Q: What is the target, and where does the binder sit?

A: The target is a nucleotidyltransferase substrate-binding family protein from Prevotellaceae. The site is mostly helical, with hydrophobic side chains among charged ones. All structures and binding outcomes here are model outputs rather than measurements.

Q: The target sequence is: MINIPRWEQRLDSYHKALARLAEIVGASKKRTLNEFERDGLVQRFEFTHELSWKLMKAYAEYQGFDGIGGSRDATRKAFEMSLISDGQSWMDMIKSRSDAAHNYEGSVIDVLVDTIINKYYPLFADFCRKLDALRTDADD

The starting minibinder, 71 residues long, is: SIEEIIRLLKELRELFRRLFRIGAGGKTPEDDAFNEAVAAATEEVNERLADELEDEIIQIMLRVDELFAEL

Computed backbone of the complex, before any changes:
Amino acid sequence: MINIPRWEQRLDSYHKALARLAEIVGASKKRTLNEFERDGLVQRFEFTHELSWKLMKAYAEYQGFDGIGGSRDATRKAFEMSLISDGQSWMDMIKSRSDAAHNYEGSVIDVLVDTIINKYYPLFADFCRKLDALRTDADD
Amino acid sequence: SIEEIIRLLKELRELFRRLFRIGAGGKTPEDDAFNEAVAAATEEVNERLADELEDEIIQIMLRVDELFAEL
Repeated sequence: MINIPRWEQRLDSYHKALARLAEIVGASKKRTLNEFERDGLVQRFEFTHELSWKLMKAYAEYQGFDGIGGSRDATRKAFEMSLISDGQSWMDMIKSRSDAAHNYEGSVIDVLVDTIINKYYPLFADFCRKLDALRTDADD
Repeated sequence: SIEEIIRLLKELRELFRRLFRIGAGGKTPEDDAFNEAVAAATEEVNERLADELEDEIIQIMLRVDELFAEL
């Protein structure tokens, strides 16, 4: 029976979520997304971010830390552990999700879509690569 | 078809609502000690439920991608 650490299981899920986001981000660089694709892009951002901070929490707990209650705590700890750089942009993601929940004007959504494509998506990809490197042996 | 894509996007919104509700858990400051014990037991159950929802969300996203590719 293989006993994979919880954070590695979450990293696998994160890979899947990131791949779905990457697909639509990639499409956005080749053509104009329609309104359904833009809505889907925002949904994929929210999902990927949700999985990213849960992964941060799981890794920190694996390293012996506790008391991580939510996304802000997990993000702060991840920055302290050098799992992420640009802690402010990661905190901005939390605000972006909250703002999106309260305000769905088309112009607001267009700005968020641009921010996801050009700023948040690269941060998700960097975080993925960082955790892949920490998974000590890719041959296992 | 576009109608099927719209239906699946609505399903995703509902699944996200359920997923985020699990993560939000009902905690109050007045029940700190009791809430800590209940929260720990609830978190394990909620974690399993969230894992199942995450897998379902991924499958629906894959199907949406397939439908867009057919357009």

Call the best design so far the parent sequence. In binder helix 3, Glu47 lies against target Arg6 and forms salt bridges with Arg6 and Arg10. True or false: p.Glu47Gly would favor binding.

A: False; predicted binding is far worse, and the variant cannot be placed reliably on the target. Glycine removes the charge pairing and probably loosens the helix too. Glu47 stays.

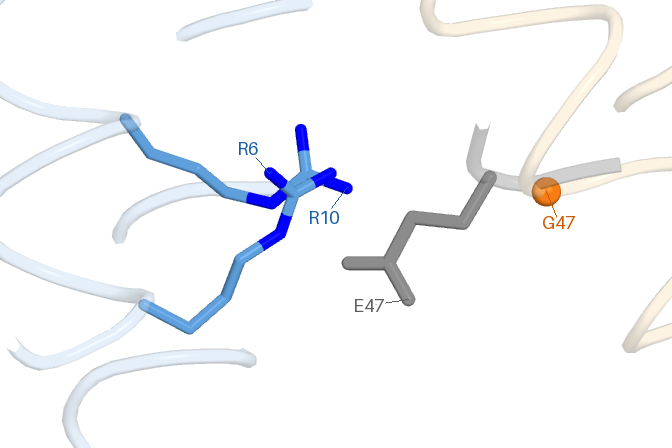
The p.Glu47Gly site, with the old residue in gray, the new in orange, and target Arg6 and Arg10 in blue. In every panel, a dashed line is a polar contact in that particular model; a bond that most other predictions lack is treated as absent in the text.

Q: Ile22, in binder helix 1, has no consistent target contact. If the parent sequence acquires p.Ile22Val, which way does binding move?

A: Upward, in the prediction, so Val22 is carried forward. The smaller valine has no consistent contact either, leaving the gain unexplained by the interface.

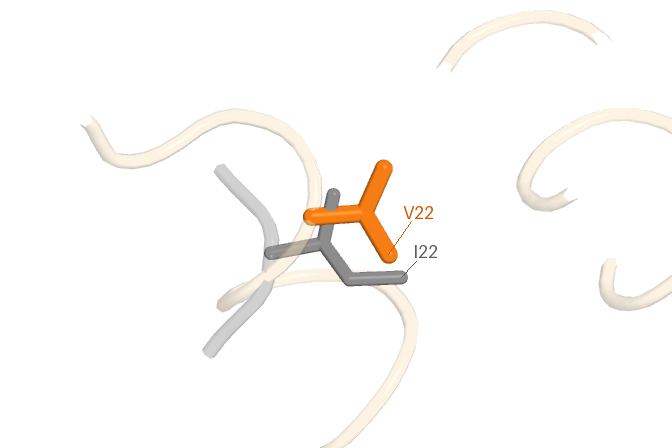
The p.Ile22Val site, with no target residue close enough to draw.

Q: Arg13, in binder helix 1, forms a salt bridge with target Asp39. Does p.Arg13Leu bring about stronger binding?

A: No, modelled binding weakens greatly, and Arg13 stays. Leucine loses the bridge and only grazes target Gln43. Binder Glu54 gains a salt bridge to target Lys54, but binder Ile2 and Ile5 lose target Phe36, and binder Leu9 loses its backbone hydrogen bond to Gln43. This suggests that helix 1 sits less well.

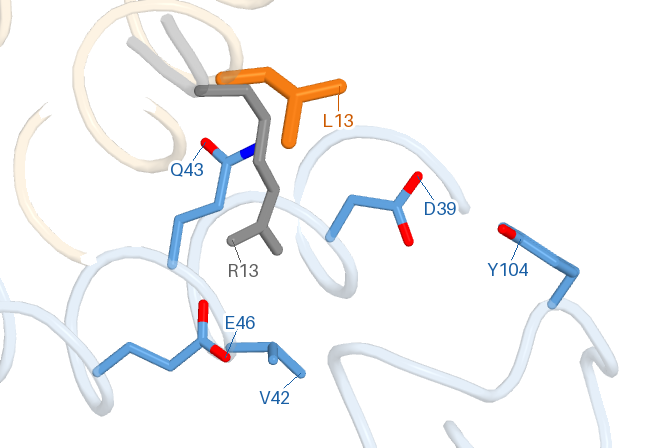
The p.Arg13Leu site with target Asp39, Val42, Gln43, Glu46 and Tyr104.

Q: Phe20, in binder helix 1, rests against target Glu50. Does the binder bind better with p.Phe20Ile?

A: Yes, far better by prediction, and Ile20 joins the parent sequence. It still meets Glu50, while binder Phe16 trades target Gln43 for Glu46 and Glu50. The smaller side chain may let that ring, one helical turn away, settle more favorably.

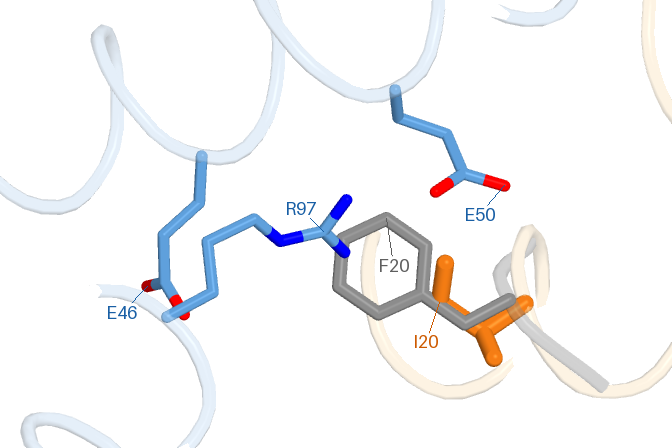
The p.Phe20Ile site with target Glu46, Glu50 and Arg97.

Q: Ile58, in binder helix 3, contacts target Lys16, Ala17 and Phe47. True or false: p.Ile58Leu would favor binding.

A: False; computed binding is about the same, so Ile58 stays. Leucine reaches the same residues, suggesting that this patch accepts either branching pattern.

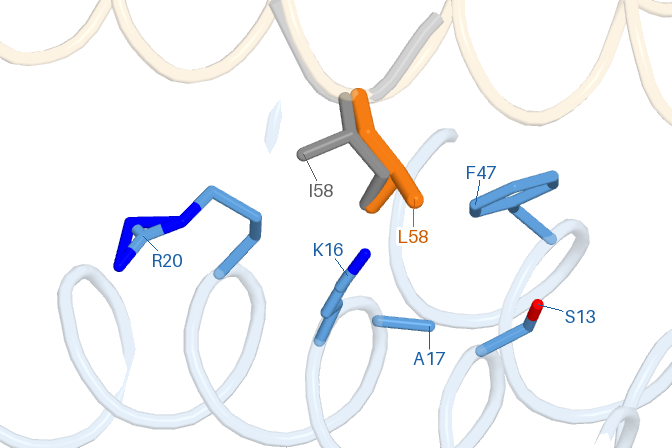
The p.Ile58Leu site with target Ser13, Lys16, Ala17, Arg20 and Phe47.

Q: Ile6, in binder helix 1, leans on target Phe36. Where would p.Ile6Tyr move binding?

A: Probably nowhere; the prediction stays flat, and Ile6 remains. Tyrosine also meets Phe36, and its larger ring apparently adds nothing useful.

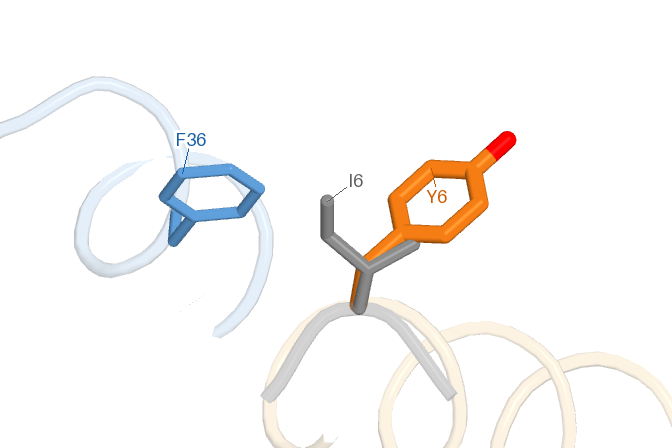
The p.Ile6Tyr site with target Phe36.

Q: Asp65, in binder helix 3, forms salt bridges with target Arg20 and Arg44. Does p.Asp65Tyr strengthen binding?

A: No, predicted binding falls sharply, and no dependable bound arrangement emerges. A bulky, neutral ring is probably a poor replacement for a compact carboxylate beside these arginines. Asp65 is retained.

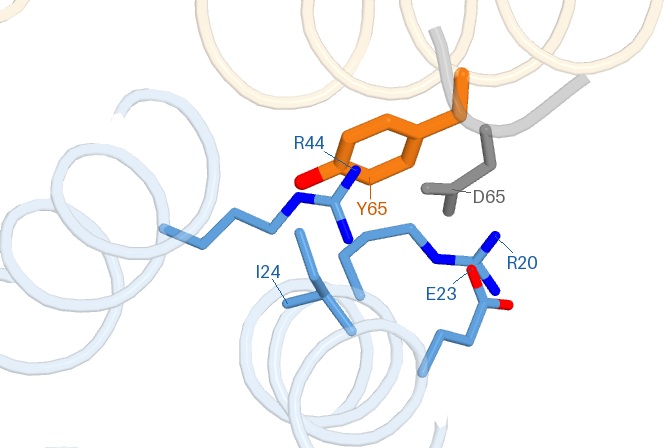
The p.Asp65Tyr site with target Arg20, Glu23, Ile24 and Arg44.

Q: Leu12, in binder helix 1, only brushes target Gln43. Is binding better with p.Leu12Pro?

A: No, it is predicted to be far worse, and the variant's placement becomes uncertain. Proline lacks the backbone amide hydrogen that a helix uses, so it likely distorts helix 1 and the interface residues it carries. Leu12 stays.

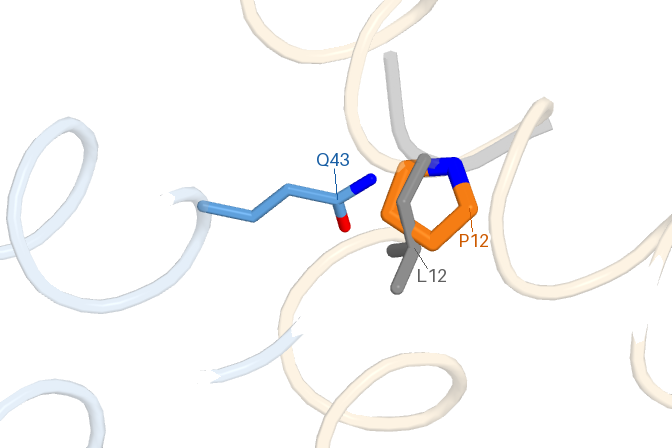
The p.Leu12Pro variant laid onto the parent sequence's pose, with target Gln43.

Q: Phe68, in binder helix 3, sits against target Phe36 and Glu37. True or false: p.Phe68Tyr would favor binding.

A: False; modelled binding is essentially unaffected, and Phe68 remains. Tyrosine keeps those contacts, reaches target Ile24 and hydrogen bonds to the backbone of Phe36, while binder Ile5 loses touch with Phe36. The gains and the loss may offset each other.

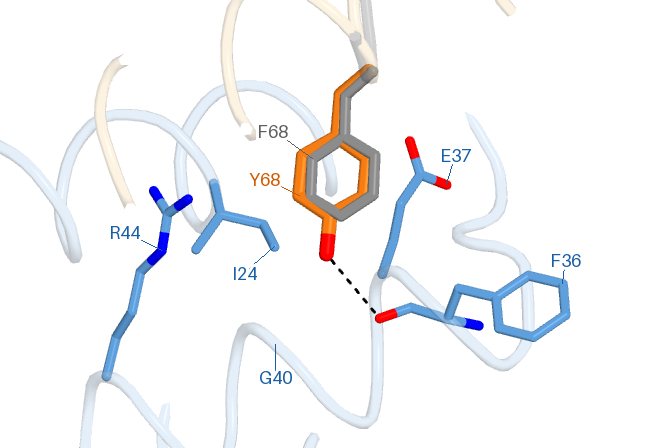
The p.Phe68Tyr site with target Ile24, Phe36, Glu37, Gly40 and Arg44.

Q: Binder Arg13 now touches target Gln43 as well as pairing with Asp39. If the parent sequence acquires p.Arg13His, which way does binding go?

A: It is expected to stay level, so Arg13 is kept. Histidine loses the bridge and scarcely reaches Gln43, while binder Asp65 gains contact with target Glu23. Losing the bridge therefore seems insufficient to explain the leucine result. Polarity may matter more, though the two variants have different parent sequences.

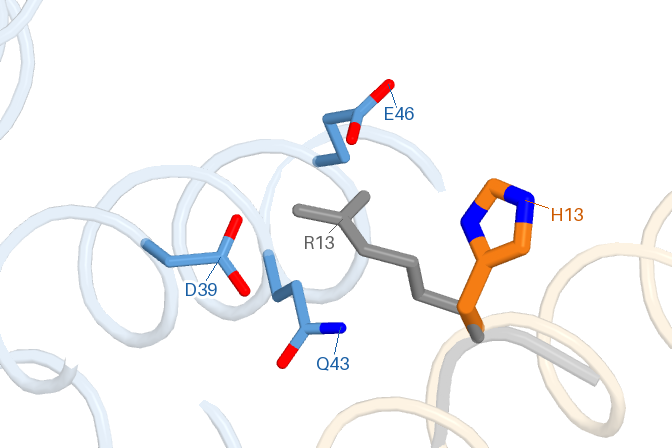
The p.Arg13His site with target Asp39, Gln43 and Glu46.

Q: Arg18, in binder helix 1, makes no lasting target contact. Does p.Arg18Met bring about stronger binding?

A: No; predicted binding roughly matches the parent sequence, which keeps Arg18. Methionine also stays clear of the target, so the charge here seems unimportant to the interface.

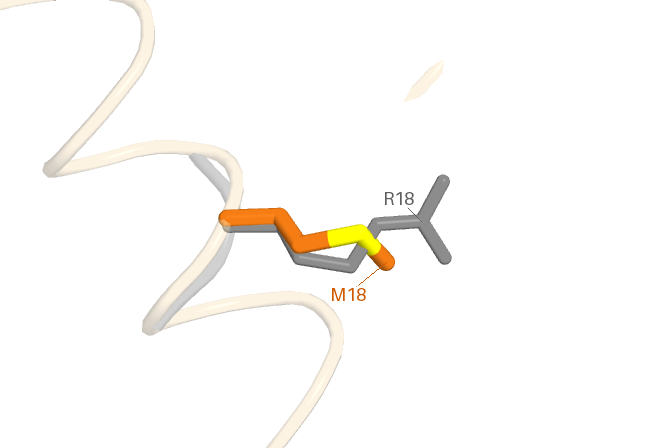
The p.Arg18Met site, with no target residue near enough to show.

Q: Val45, in binder helix 3, also lacks a regular target partner. Does the binder do better with p.Val45Glu?

A: Yes, computed binding is better, and Glu45 is carried forward. It has no regular partner either, so contacts do not explain the result. Glutamate generally suits helices better than valine does, and might stabilize the binder itself.

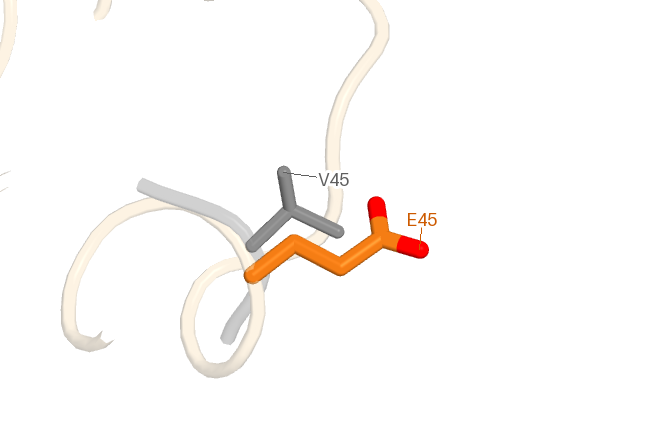
The p.Val45Glu site, with no target residue within drawing range.

Q: Met61, in binder helix 3, lies against target Arg20, Arg44 and Phe47, with a backbone hydrogen bond to Arg44. True or false: p.Met61Gln would favor binding.

A: False; the prediction hardly changes, and Met61 stays. Glutamine loses Phe47 but keeps the arginine contacts and the hydrogen bond. Its similar length may be enough here.

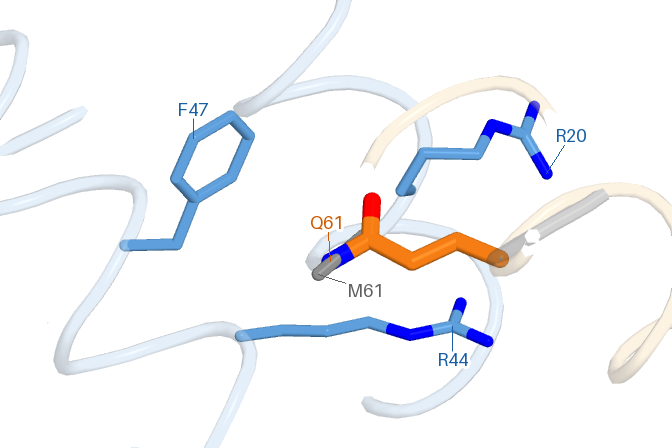
The p.Met61Gln site with target Arg20, Arg44 and Phe47.

Q: Leu9, in binder helix 1, touches target Phe36, and its backbone hydrogen bonds to Gln43. Which direction would binding take with p.Leu9Gln?

A: Probably neither; modelled binding is flat, and Leu9 remains. Glutamine keeps the Gln43 bond and replaces the packing with hydrogen bonds to target Asp39 and the Phe36 backbone. Meanwhile, binder Asp65 lies near the like charge of target Glu23. The new bonds may merely compensate for these costs.

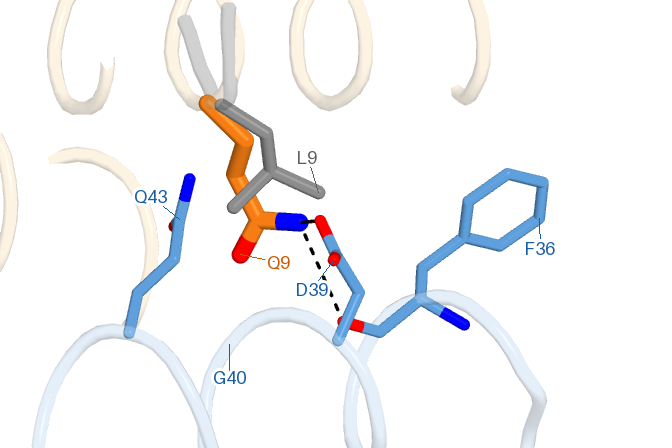
The p.Leu9Gln site with target Phe36, Asp39, Gly40 and Gln43.

Q: Ile5, in binder helix 1, rests on target Phe36. Does p.Ile5Met produce stronger binding?

A: No; expected binding is comparable, and Ile5 is kept. Methionine maintains the contact, and binder Phe68 gains target Ile24, apparently without much benefit.

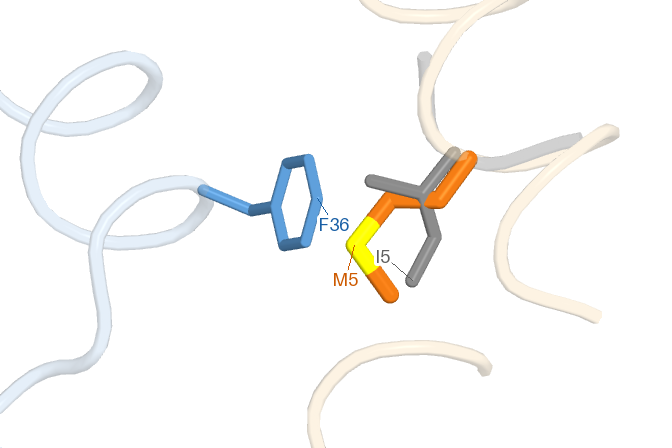
The p.Ile5Met site with target Phe36.

Q: At that same contact with target Phe36, does the binder bind better with p.Ile5Leu?

A: No, about the same by prediction, so Ile5 stays. Leucine also meets Phe36, and binder Phe68 again reaches target Ile24. These three hydrophobic side chains seem interchangeable here.

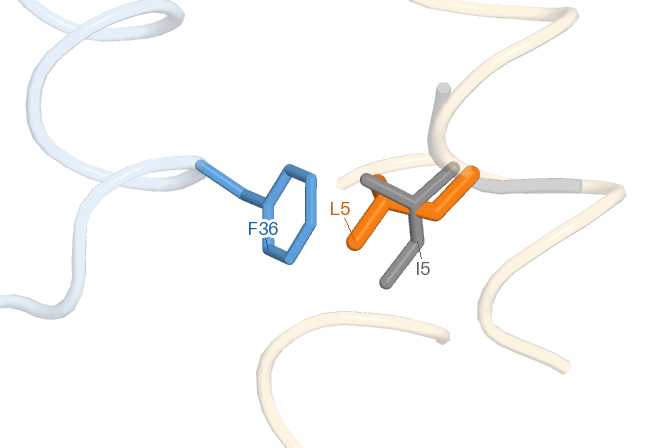
The p.Ile5Leu site with target Phe36.

Q: Which design ranks best overall?

A: The one combining p.Phe20Ile, p.Ile22Val and p.Val45Glu. It is predicted to bind far better than the start, with a confidently modelled interface. Its sequence is: SIEEIIRLLKELRELFRRLIRVGAGGKTPEDDAFNEAVAAATEEENERLADELEDEIIQIMLRVDELFAEL

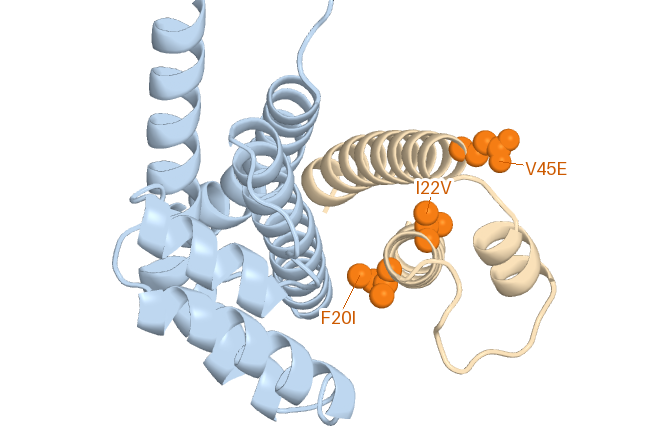
The whole final complex, with the target pale blue, the binder pale orange, and side chains that differ from the start as orange spheres.

Q: What does this target want from a binder?

A: The predictions favor two helices that cover its phenylalanines and pair with its arginines. Binder Ile2, Ile5, Ile6, Leu9 and Phe68 gather around target Phe36, while binder Phe16, Leu19, Glu54, Ile57, Ile58 and Met61 surround target Phe47. These groups are mostly hydrophobic, but tolerate the aliphatic or aromatic replacements tried at binder positions 5, 6, 58 and 68, and even glutamine at 9 or 61.

They also favor acidic side chains at binder position 47, facing target Arg6, and position 65, facing target Arg20 and Arg44. Beside target Glu50, binder position 20 does much better with isoleucine than phenylalanine. Position 13 accepts arginine or histidine, and away from the interface, Val22 and Glu45 are preferred. The substitutions to avoid, on these predictions, are glycine at binder position 47, tyrosine at 65, leucine at 13 and a helix-breaking proline at 12.